Mutating a nanobody against a marsupial peptidylprolyl isomerase

A tyrosine on a target loop marked this site, offering its hydroxyl to the binder's backbone beside a pocket lined with aromatic rings. The target was a peptidylprolyl isomerase from Metatheria, and the binder was a 118-residue nanobody. The structures and binding changes reflected a model's prediction for each variant, not measurements.

Target sequence: MGVEIETISPGDGRTFPKKGQTCVVHYTGMLQNGKKFDSSRDRNKPFRFKIGRQEVIKGFEDGTAQMSLGQRAKLTCTPDVAYGATGHPGVIPANATLIFDVELLRSCRSQPDVHKPGPSPPAAGDPASSSLLTWN

Starting nanobody: QVQLVESGGGLVQPGGSLRLSCVDSRSSHFAYYMNWYRQAPGKERELVAALTRGPPIYYADSVKGRFTISRDNAKNTVYLQMRDLKPEDTAVYYCNLFDPLILSPGPWGQGTQVTVSS

Co-folded model of the target and the binder:
Amino acid sequence: MGVEIETISPGDGRTFPKKGQTCVVHYTGMLQNGKKFDSSRDRNKPFRFKIGRQEVIKGFEDGTAQMSLGQRAKLTCTPDVAYGATGHPGVIPANATLIFDVELLRSCRSQPDVHKPGPSPPAAGDPASSSLLTWN
Amino acid sequence: QVQLVESGGGLVQPGGSLRLSCVDSRSSHFAYYMNWYRQAPGKERELVAALTRGPPIYYADSVKGRFTISRDNAKNTVYLQMRDLKPEDTAVYYCNLFDPLILSPGPWGQGTQVTVSS
């Protein structure tokens, strides 16, 4: 029920995110048919969120909390821990199971919110064709 | 911090046209998805059109063929071109970012009022 976790590459097996810490991950989100709807790798920018704050969908938070530092895993999030029967019209279908390929790069103590690094121009992220979502 | 400012609304007769603009007043960066929403009095906010960094990916059935979403990256601006406007299009229109992983979008702006009446 909820999130299912399948290890792709093991982590250290001892360093787990704690409530209030900032997790730094790379992820690729896919619908159950394999269609990608989002990826931090396509943006060439790791994603950051505070664990225990309900900033992200429940399955992603719960699954990441069970990963150790360096682990890469496939998280299968059933609708009840994702967008439910409503979905997000236009982007996430109703009753969608979401699959995330997640790599836990770091978990850190709470830090003040940090904007992107200074004005240095990062490489522009291009949307990959597989980042487009279709439904209906 | 991202701050989006909507403009271009107004009063128009049925069958008329308007072009709404959404400008990121603080940044030259756009989020992965830039969307237009609308909220009529007493109704929930609904997604009208969605745009990635590439082509548009979604239009609500009620606006297909009449509305076109586009962007000008040089101006950090997303547009909603509305044609053949109808009274049921009357609403406050908002642009906002959407990230499928994040439960809450960023804060909503003031929006821009579109009123279609004869």
């Amino acid at each position: 029920m909820g999130v299912e976790i399948e290890t792709i590459s093991p982590g250290d097996g001892r360093t787990f995110p704690k409530k209030g810490q900032t997790c730094v991950v790379h992820y690729t989100g896919m619908l159950q048919n394999g269609k990608k709807f989002d990826s931090s790798r396509d943006r060439n920018k790791p994603f950051r969120f505070k664990i225990g704050r309900q900033e992200v969908i429940k399955g992603f938070e719960d699954g990441t909390a069970q990963m150790s530092l360096g682990q890469r895993a496939k998280l299968t999030c059933t609708p009840d821990v994702a967008y439910g029967a409503t979905g997000h019209p236009g982007v996430i279908p109703a009753n969608a199971t979401l699959i995330f390929d997640v790599e836990l790069l770091r978990s850190c103590r709470s830090q003040p919110d940090v904007h992107k690094p200074g004005p240095s121009p990062p490489a522009a992220g291009d949307p990959a064709s597989s980042s487009l979502l279709t439904w209906n | 911090q991202v701050q989006l400012v909507e403009s271009g609304g107004g009063l128009v007769q049925p069958g008329g046209s308007l072009r709404l603009s959404c400008v990121d007043s603080r940044s030259s960066h756009f989020a992965y998805y830039m969307n237009w929403y609308r909220q009529a009095p007493g109704k929930e906010r609904e997604l009208v059109a969605a745009l990635t960094r590439g082509p548009p990916i979604y239009y609500a059935d009620s606006v297909k063929g009449r509305f076109t979403i586009s962007r000008d990256n040089a101006k950090n601006t997303v547009y909603l071109q509305m044609r053949d406007l109808k009274p049921e299009d009357t609403a406050v229109y908002y642009c906002n970012l959407f990230d499928p992983l994040i439960l809450s979008p960023g804060p909503w702006g003031q929006g821009t009022q579109v009123t279609v009446s004869s």

Residues were numbered sequentially along each chain, without an antibody scheme. At the start, the binder's CDR3 loop set Leu101 in the pocket, and the backbone of its Pro100 hydrogen-bonded to that target tyrosine, Tyr83. In CDR1, Tyr32 lay against target Arg43, and Tyr33 reached target Phe37 and Val91. All mutations were in the binder, and each variant was compared with the parent sequence, the best design up to that point.

The first variant had phenylalanine in place of Tyr58 and tyrosine in place of Leu101. Its predicted binding outlook was negative. Tyr58 in CDR2 had only grazed target Gly90, whereas Leu101 had nestled among target Tyr27, Phe47, Val56, Phe60 and Phe100, bonding backbone to backbone with Ile57. The variant could not be placed reliably. A larger, hydroxyl-bearing ring may have fitted the pocket poorly, though neither mutation was tested alone. The parent sequence was kept.

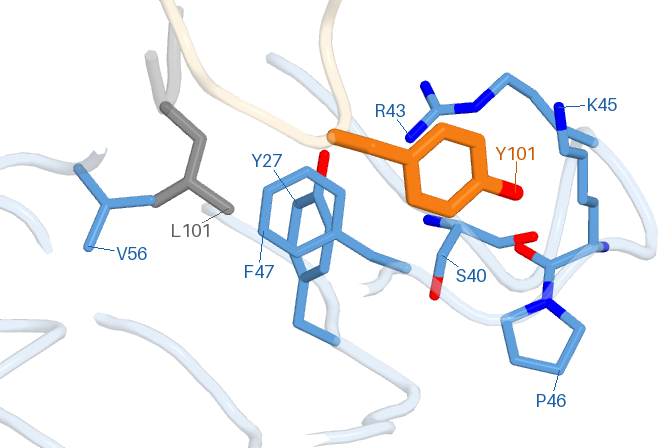
Tyrosine in place of Leu101, overlaid on the parent pose near target Tyr27, Phe47 and Val56, with the old side chain gray, the new one orange and target residues blue. Here and below, any dashes link polar atoms that lie close in one sampled model; the text follows the consensus of the predictions, so the two can differ.

With phenylalanine in place of Gly54 and leucine in place of Ile102, predicted binding was weaker. Gly54 in CDR2 had lacked a steady partner, and Ile102 in CDR3 had rested on target Phe47. Leucine branches differently and might have disturbed that packing, but without a dependable complex the cause stayed open. Both mutations were dropped.

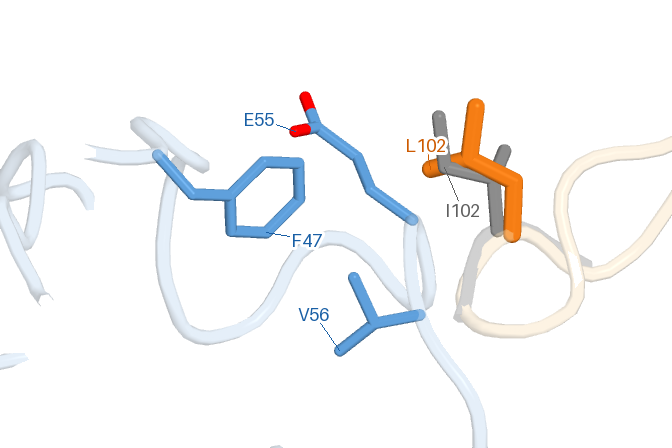
Leucine in place of Ile102, with target Phe47, Glu55 and Val56.

The variant with aspartate in place of His29 and histidine in place of Tyr58 was predicted to lower affinity and was set aside. His29 in CDR1 had made no lasting contact, and Tyr58 had only brushed target Gly90. Those contacts did not explain why the variant lacked a clear binding mode.

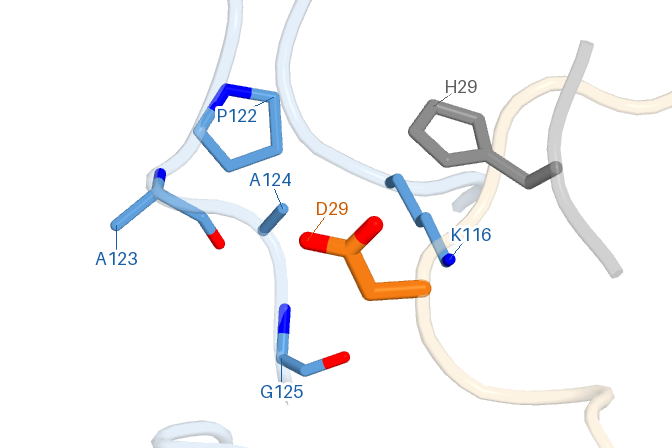
Aspartate in place of His29, overlaid on the parent pose near target Lys116, Pro122 and Ala123.

For isoleucine in place of Arg53 and glutamate in place of Phe98, the computed outlook was negative. Arg53 in CDR2 had no regular partner, but Phe98 in CDR3 had leaned on target His88 and Val91. Trading that ring for a carboxylate plausibly cost nonpolar packing. The new placement was uncertain, and the parent sequence stood.

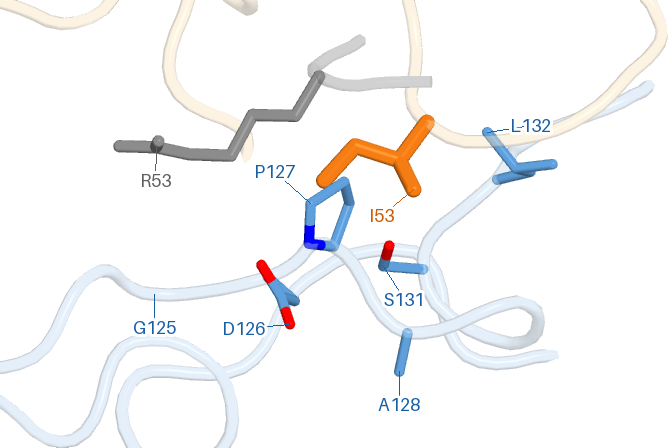
Isoleucine in place of Arg53, overlaid on the parent pose near target Asp126, Pro127 and Leu132.

Modelled binding with leucine in place of Tyr58 and tyrosine in place of Phe98 was weaker, and the pair was discarded. Tyrosine retained the ring that had met target His88 and Val91, so its added hydroxyl may have been unwelcome. With no trustworthy pose, that could not be separated from losing the ring near target Gly90.

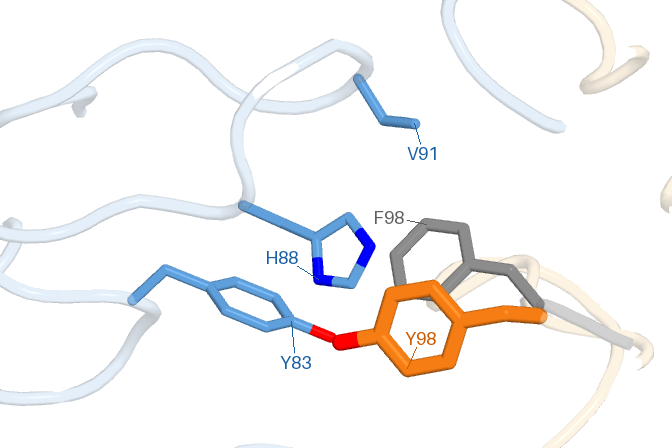
Tyrosine in place of Phe98, overlaid on the parent pose near target Tyr83, His88 and Val91.

The variant with aspartate in place of Phe98 and arginine in place of Leu103 was classed by the prediction as affinity-lowering. Leu103 in CDR3 had covered target Val56 and Ile57 and shared a backbone hydrogen bond with Glu55. Both mutations put charges where hydrophobic side chains had packed, so either could have been responsible. No convincing complex formed, and neither was kept.

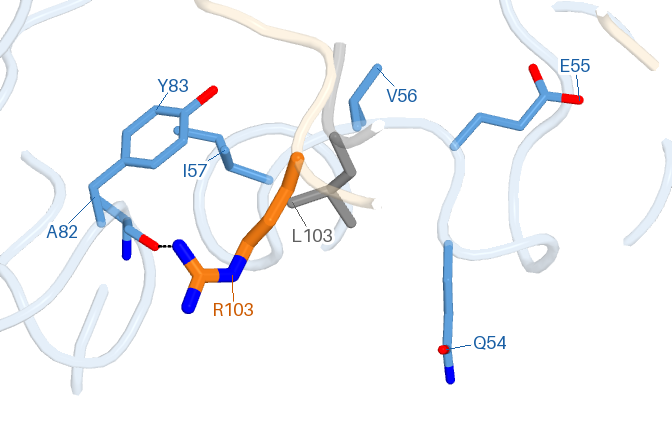
Arginine in place of Leu103, with target Glu55, Val56, Ile57 and Tyr83.

For serine in place of Gly54 and phenylalanine in place of Leu101, the predicted binding outlook was negative. Gly54 had no lasting contact to lose, while Leu101 had occupied the pocket lined by target Tyr27, Phe47, Phe60 and Phe100. The variant found no well-defined position on the target. Together with the earlier tyrosine at 101, this hinted that the pocket suited leucine better than an aromatic ring, with or without a hydroxyl, though the serine could not be ruled out. The parent sequence remained in place.

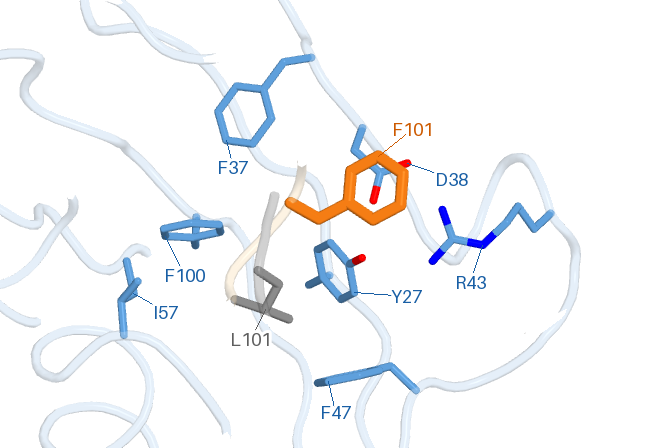
Phenylalanine in place of Leu101, with target Tyr27, Phe47, Ile57 and Phe100.

With arginine in place of both Ile102 and Leu103, predicted binding was stronger. The binder shifted. Arg102 still lay on target Phe47 and added a salt bridge to Glu55 and a hydrogen bond to the Arg48 backbone. Arg103 gave up target Glu55 and Val56 but packed against Ile57 and Tyr83. Arginine's long stem can preserve packing while its tip reaches polar partners, which probably suited the pocket's edge. The result also cast suspicion on Asp98 in the earlier variant that carried Arg103. The double arginine became the parent sequence.

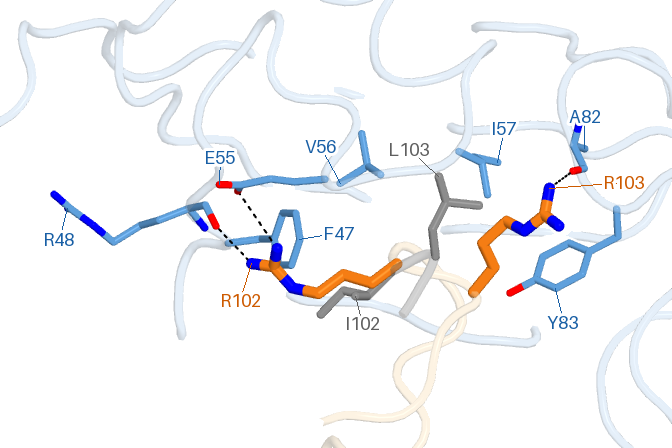
Arginine in place of Ile102 and Leu103, with target Phe47, Arg48, Glu55, Ile57 and Tyr83.

The variant with phenylalanine in place of Asn35 and glutamate in place of Pro100 was computed to lower affinity sharply. Asn35 in CDR1 had skimmed target His88, while Pro100 had sat against target Phe37 and Asp38. A carboxylate there may have been repelled by Asp38, or the new phenylalanine may have crowded its neighbours. The variant had no reliable placement and was dropped.

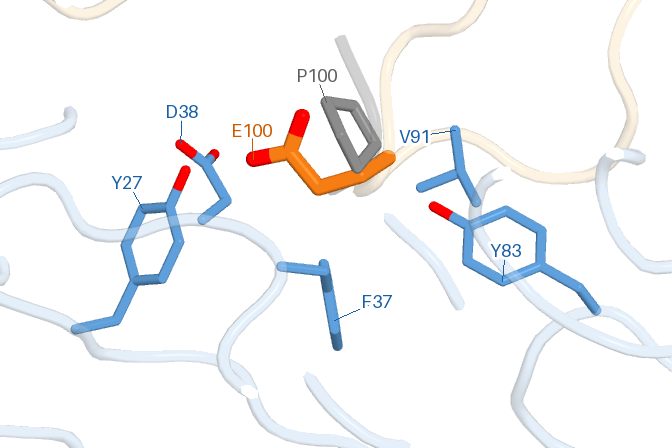
Glutamate in place of Pro100, with target Phe37, Asp38 and Tyr83.

Leucine in place of Tyr58 and glutamine in place of Pro100 gave a strongly negative predicted outlook. In this parent sequence Tyr58 lay against target Pro89 and Gly90, so both mutations altered packing residues. Even a neutral polar group may have been a poor neighbour for target Phe37, although no settled pose was available to check. The parent sequence was retained.

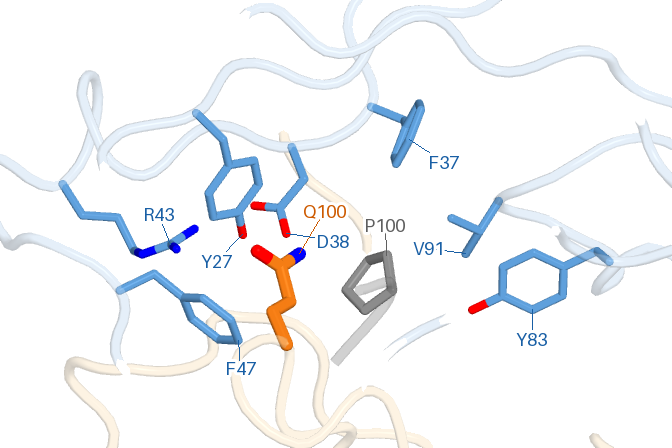
Glutamine in place of Pro100, overlaid on the parent pose near target Phe37, Asp38 and Tyr83.

With tyrosine in place of Gly54 and arginine in place of Ser104, modelled binding was stronger. The pose moved, and where glycine had held nothing, Tyr54 spread over target Lys36, Phe37, Asp38 and Asp42, hydrogen-bonding to Asp42 and the Ser39 backbone. Position 104 in CDR3 had no steady contact before or after. The tyrosine, pairing a broad ring with a polar tip, seemed the likelier contributor but was not isolated. Both mutations were carried forward.

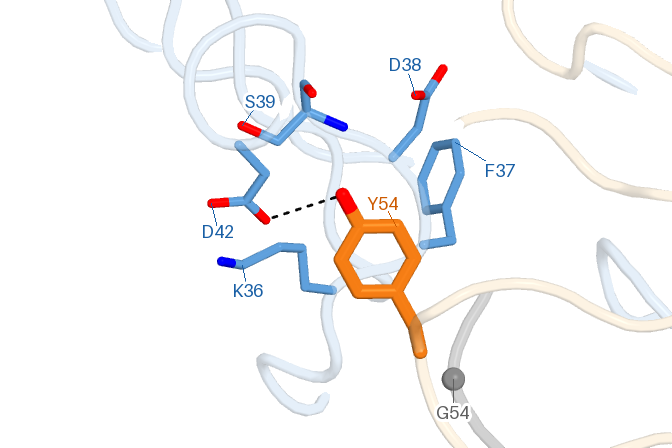
Tyrosine in place of Gly54, with target Lys36, Phe37, Asp38, Ser39 and Asp42.

The variant with isoleucine in place of both Tyr33 and Pro100 was predicted to be affinity-enhancing. Ile33 kept target Val91 and added His88. Ile100 let go of target Val91 but preserved the packing on Phe37 and Asp38 and the backbone bond to Tyr83. Set beside glutamate and glutamine, this suggested a preference for nonpolar side chains there. Binder Leu47, Thr52 and Arg102 gained packing on target Pro89, Val91 and Glu55, respectively, and binder Asp99 no longer sat near the like-charged target Asp38. Binder Phe98 lost target Val91, and Leu101 lost target Val56. Both isoleucines entered the parent sequence.

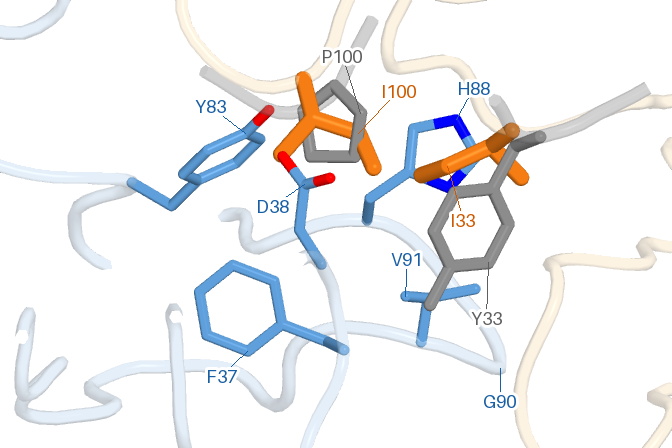
Isoleucine in place of Pro100 and Tyr33, with target Phe37, Asp38, Tyr83, His88 and Val91.

For isoleucine in place of Ser28 and leucine in place of Ala31, the computed outlook was strongly negative. Both small CDR1 residues had lightly touched target Arg43. Ile28 found no partner, while Leu31 pressed on target Asp42 in an altered pose. Binder Arg53 lost its hydrogen bond to the Asp42 backbone, and Ile33 and Thr52 parted from target His88 and Val91, respectively. The added bulk may have displaced the loops, and it was not kept.

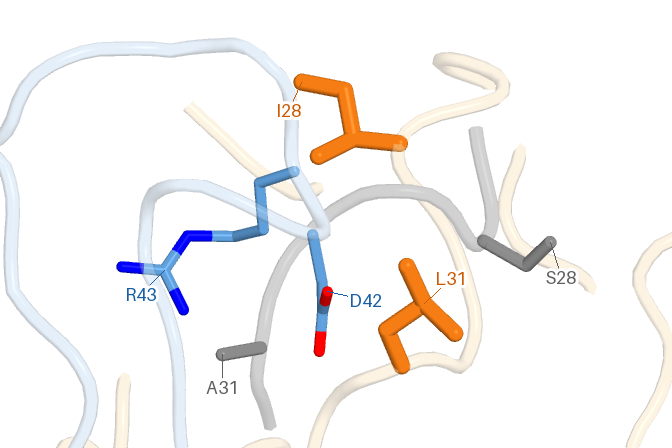
Leucine in place of Ala31 and isoleucine in place of Ser28, with the parent overlaid on the new pose near target Asp42 and Arg43.

Binding with tryptophan in place of Tyr54 and lysine in place of Leu101 was predicted to be far weaker. Tryptophan lacked tyrosine's hydroxyl for bonding near target Ser39 and Asp42, and lysine would have brought a charge into the aromatic pocket. Either could explain the absence of a credible complex. The parent sequence stayed.

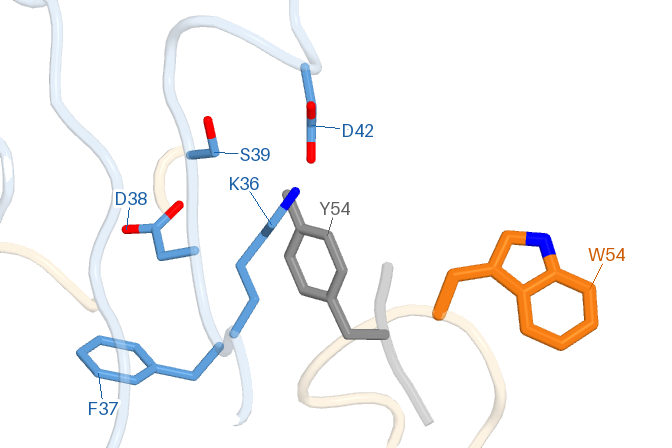
Tryptophan in place of Tyr54, overlaid on the parent pose near target Lys36, Ser39 and Asp42.

The variant with aspartate in place of Pro56 and leucine in place of Asp99 was expected to lower affinity greatly. Asp56 in CDR2 lost proline's packing on target Lys35. In CDR3, Asp99 had grazed target Tyr83, whereas Leu99 settled on target Phe47. As the binder moved, Ile100 traded target Asp38 for Val91 and Ile92, Arg102 lost packing on target Glu55, and Arg103 lost a hydrogen bond to the target Ala82 backbone. The new hydrophobic contacts apparently did not compensate, and the variant was dropped.

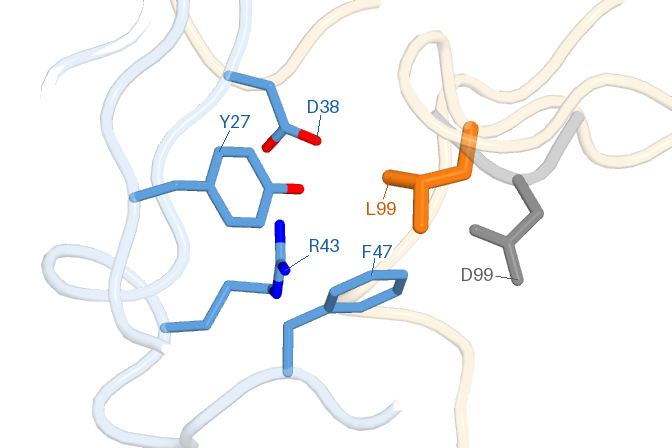
Leucine in place of Asp99, with the parent overlaid on the new pose near target Tyr27, Asp38, Arg43 and Phe47.

For proline in place of Arg53 and leucine in place of Asp99, the modelled outlook was strongly negative. Proline, which cannot donate a hydrogen bond, lost the link to the target Asp42 backbone, and Leu99 merely brushed target Asp38. In the changed pose, binder Ile33, Thr52 and Pro56 left target His88, Val91 and Lys35, respectively, suggesting a wider loosening around CDR2. Neither mutation was retained.

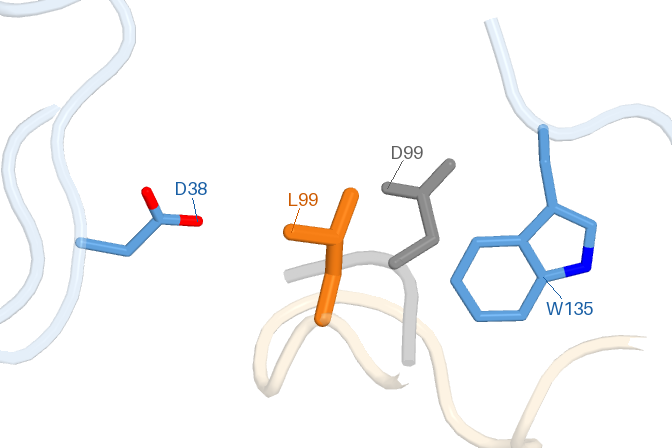
Leucine in place of Asp99, with the parent overlaid on the new pose near target Asp38 and Trp135.

Computed binding with arginine in place of Phe30 and leucine in place of Ala31 was much weaker. Position 30 in CDR1 swapped a glancing contact with target Arg43 for one with Asp42, and Leu31 held nothing steadily. The binder shifted, separating Ile33 from target His88, Arg53 from target Asp42, and Tyr54 from target Asp38. Similar losses in both Leu31 variants hinted that this position needed to stay small. The parent sequence was unchanged.

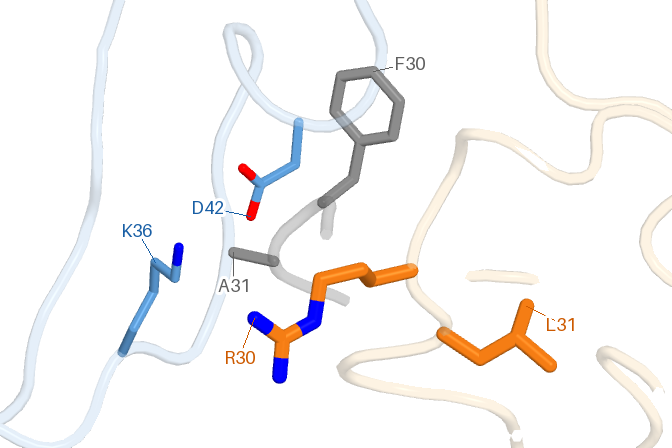
Leucine in place of Ala31 and arginine in place of Phe30, with the parent overlaid on the new pose near target Lys36 and Asp42.

The variant with proline in place of Arg53 and aspartate in place of Phe98 was predicted to be strongly affinity-lowering. Asp98 hydrogen-bonded to target His88 but gave up phenylalanine's packing on Tyr83 and His88. Pro53 again lost target Asp42, and the repositioned binder also lost the bond from Tyr54 to target Ser39. The new polar contact seemed a poor exchange, and the variant was discarded.

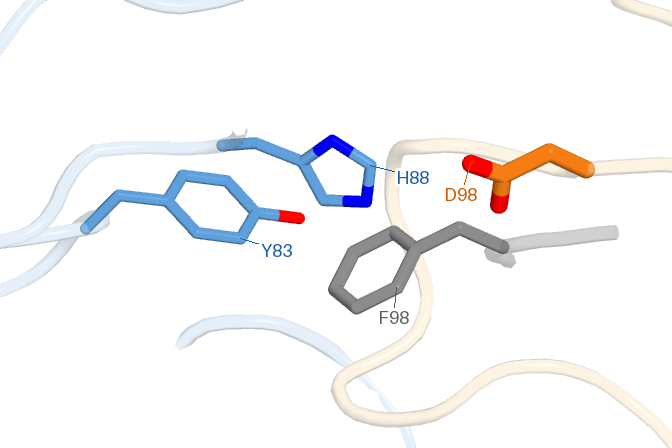
Aspartate in place of Phe98, with target Tyr83 and His88.

The best design overall carried Ile33, Tyr54, Ile100, Arg102, Arg103 and Arg104. It was predicted to bind far better than the starting nanobody, with moderate confidence in the modelled interface.

Final sequence: QVQLVESGGGLVQPGGSLRLSCVDSRSSHFAYIMNWYRQAPGKERELVAALTRYPPIYYADSVKGRFTISRDNAKNTVYLQMRDLKPEDTAVYYCNLFDILRRRPGPWGQGTQVTVSS

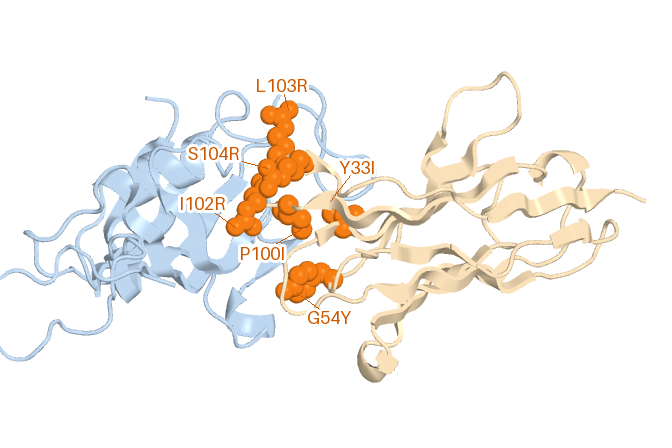
The final complex, with the target pale blue, the binder pale orange and side chains that differ from the start as orange spheres.

The predictions favored a binder with a nonpolar CDR3 core: phenylalanine at 98 against target Tyr83 and His88, isoleucine at 100 against target Phe37 with its backbone bonded to Tyr83, and leucine at 101 in the aromatic pocket. At the edge they favored arginines at 102 and 103, combining packing with polar bonds to target Glu55 and nearby backbone. Beyond CDR3, they favored isoleucine at 33 on target His88 and Val91, and a CDR2 with Arg53 and Tyr54 bonded to target Asp42, supported by packing from Thr52, Pro56 and Tyr58.

Because mutations came in pairs, these single-position preferences remained inferences. The predictions argued against charges or aromatic rings at binder position 101, polar side chains at 98 or 100, extra bulk at 31, proline at 53 and leucine at 99. They also disfavored new contacts that came at the cost of the established hold of CDR1 and CDR2.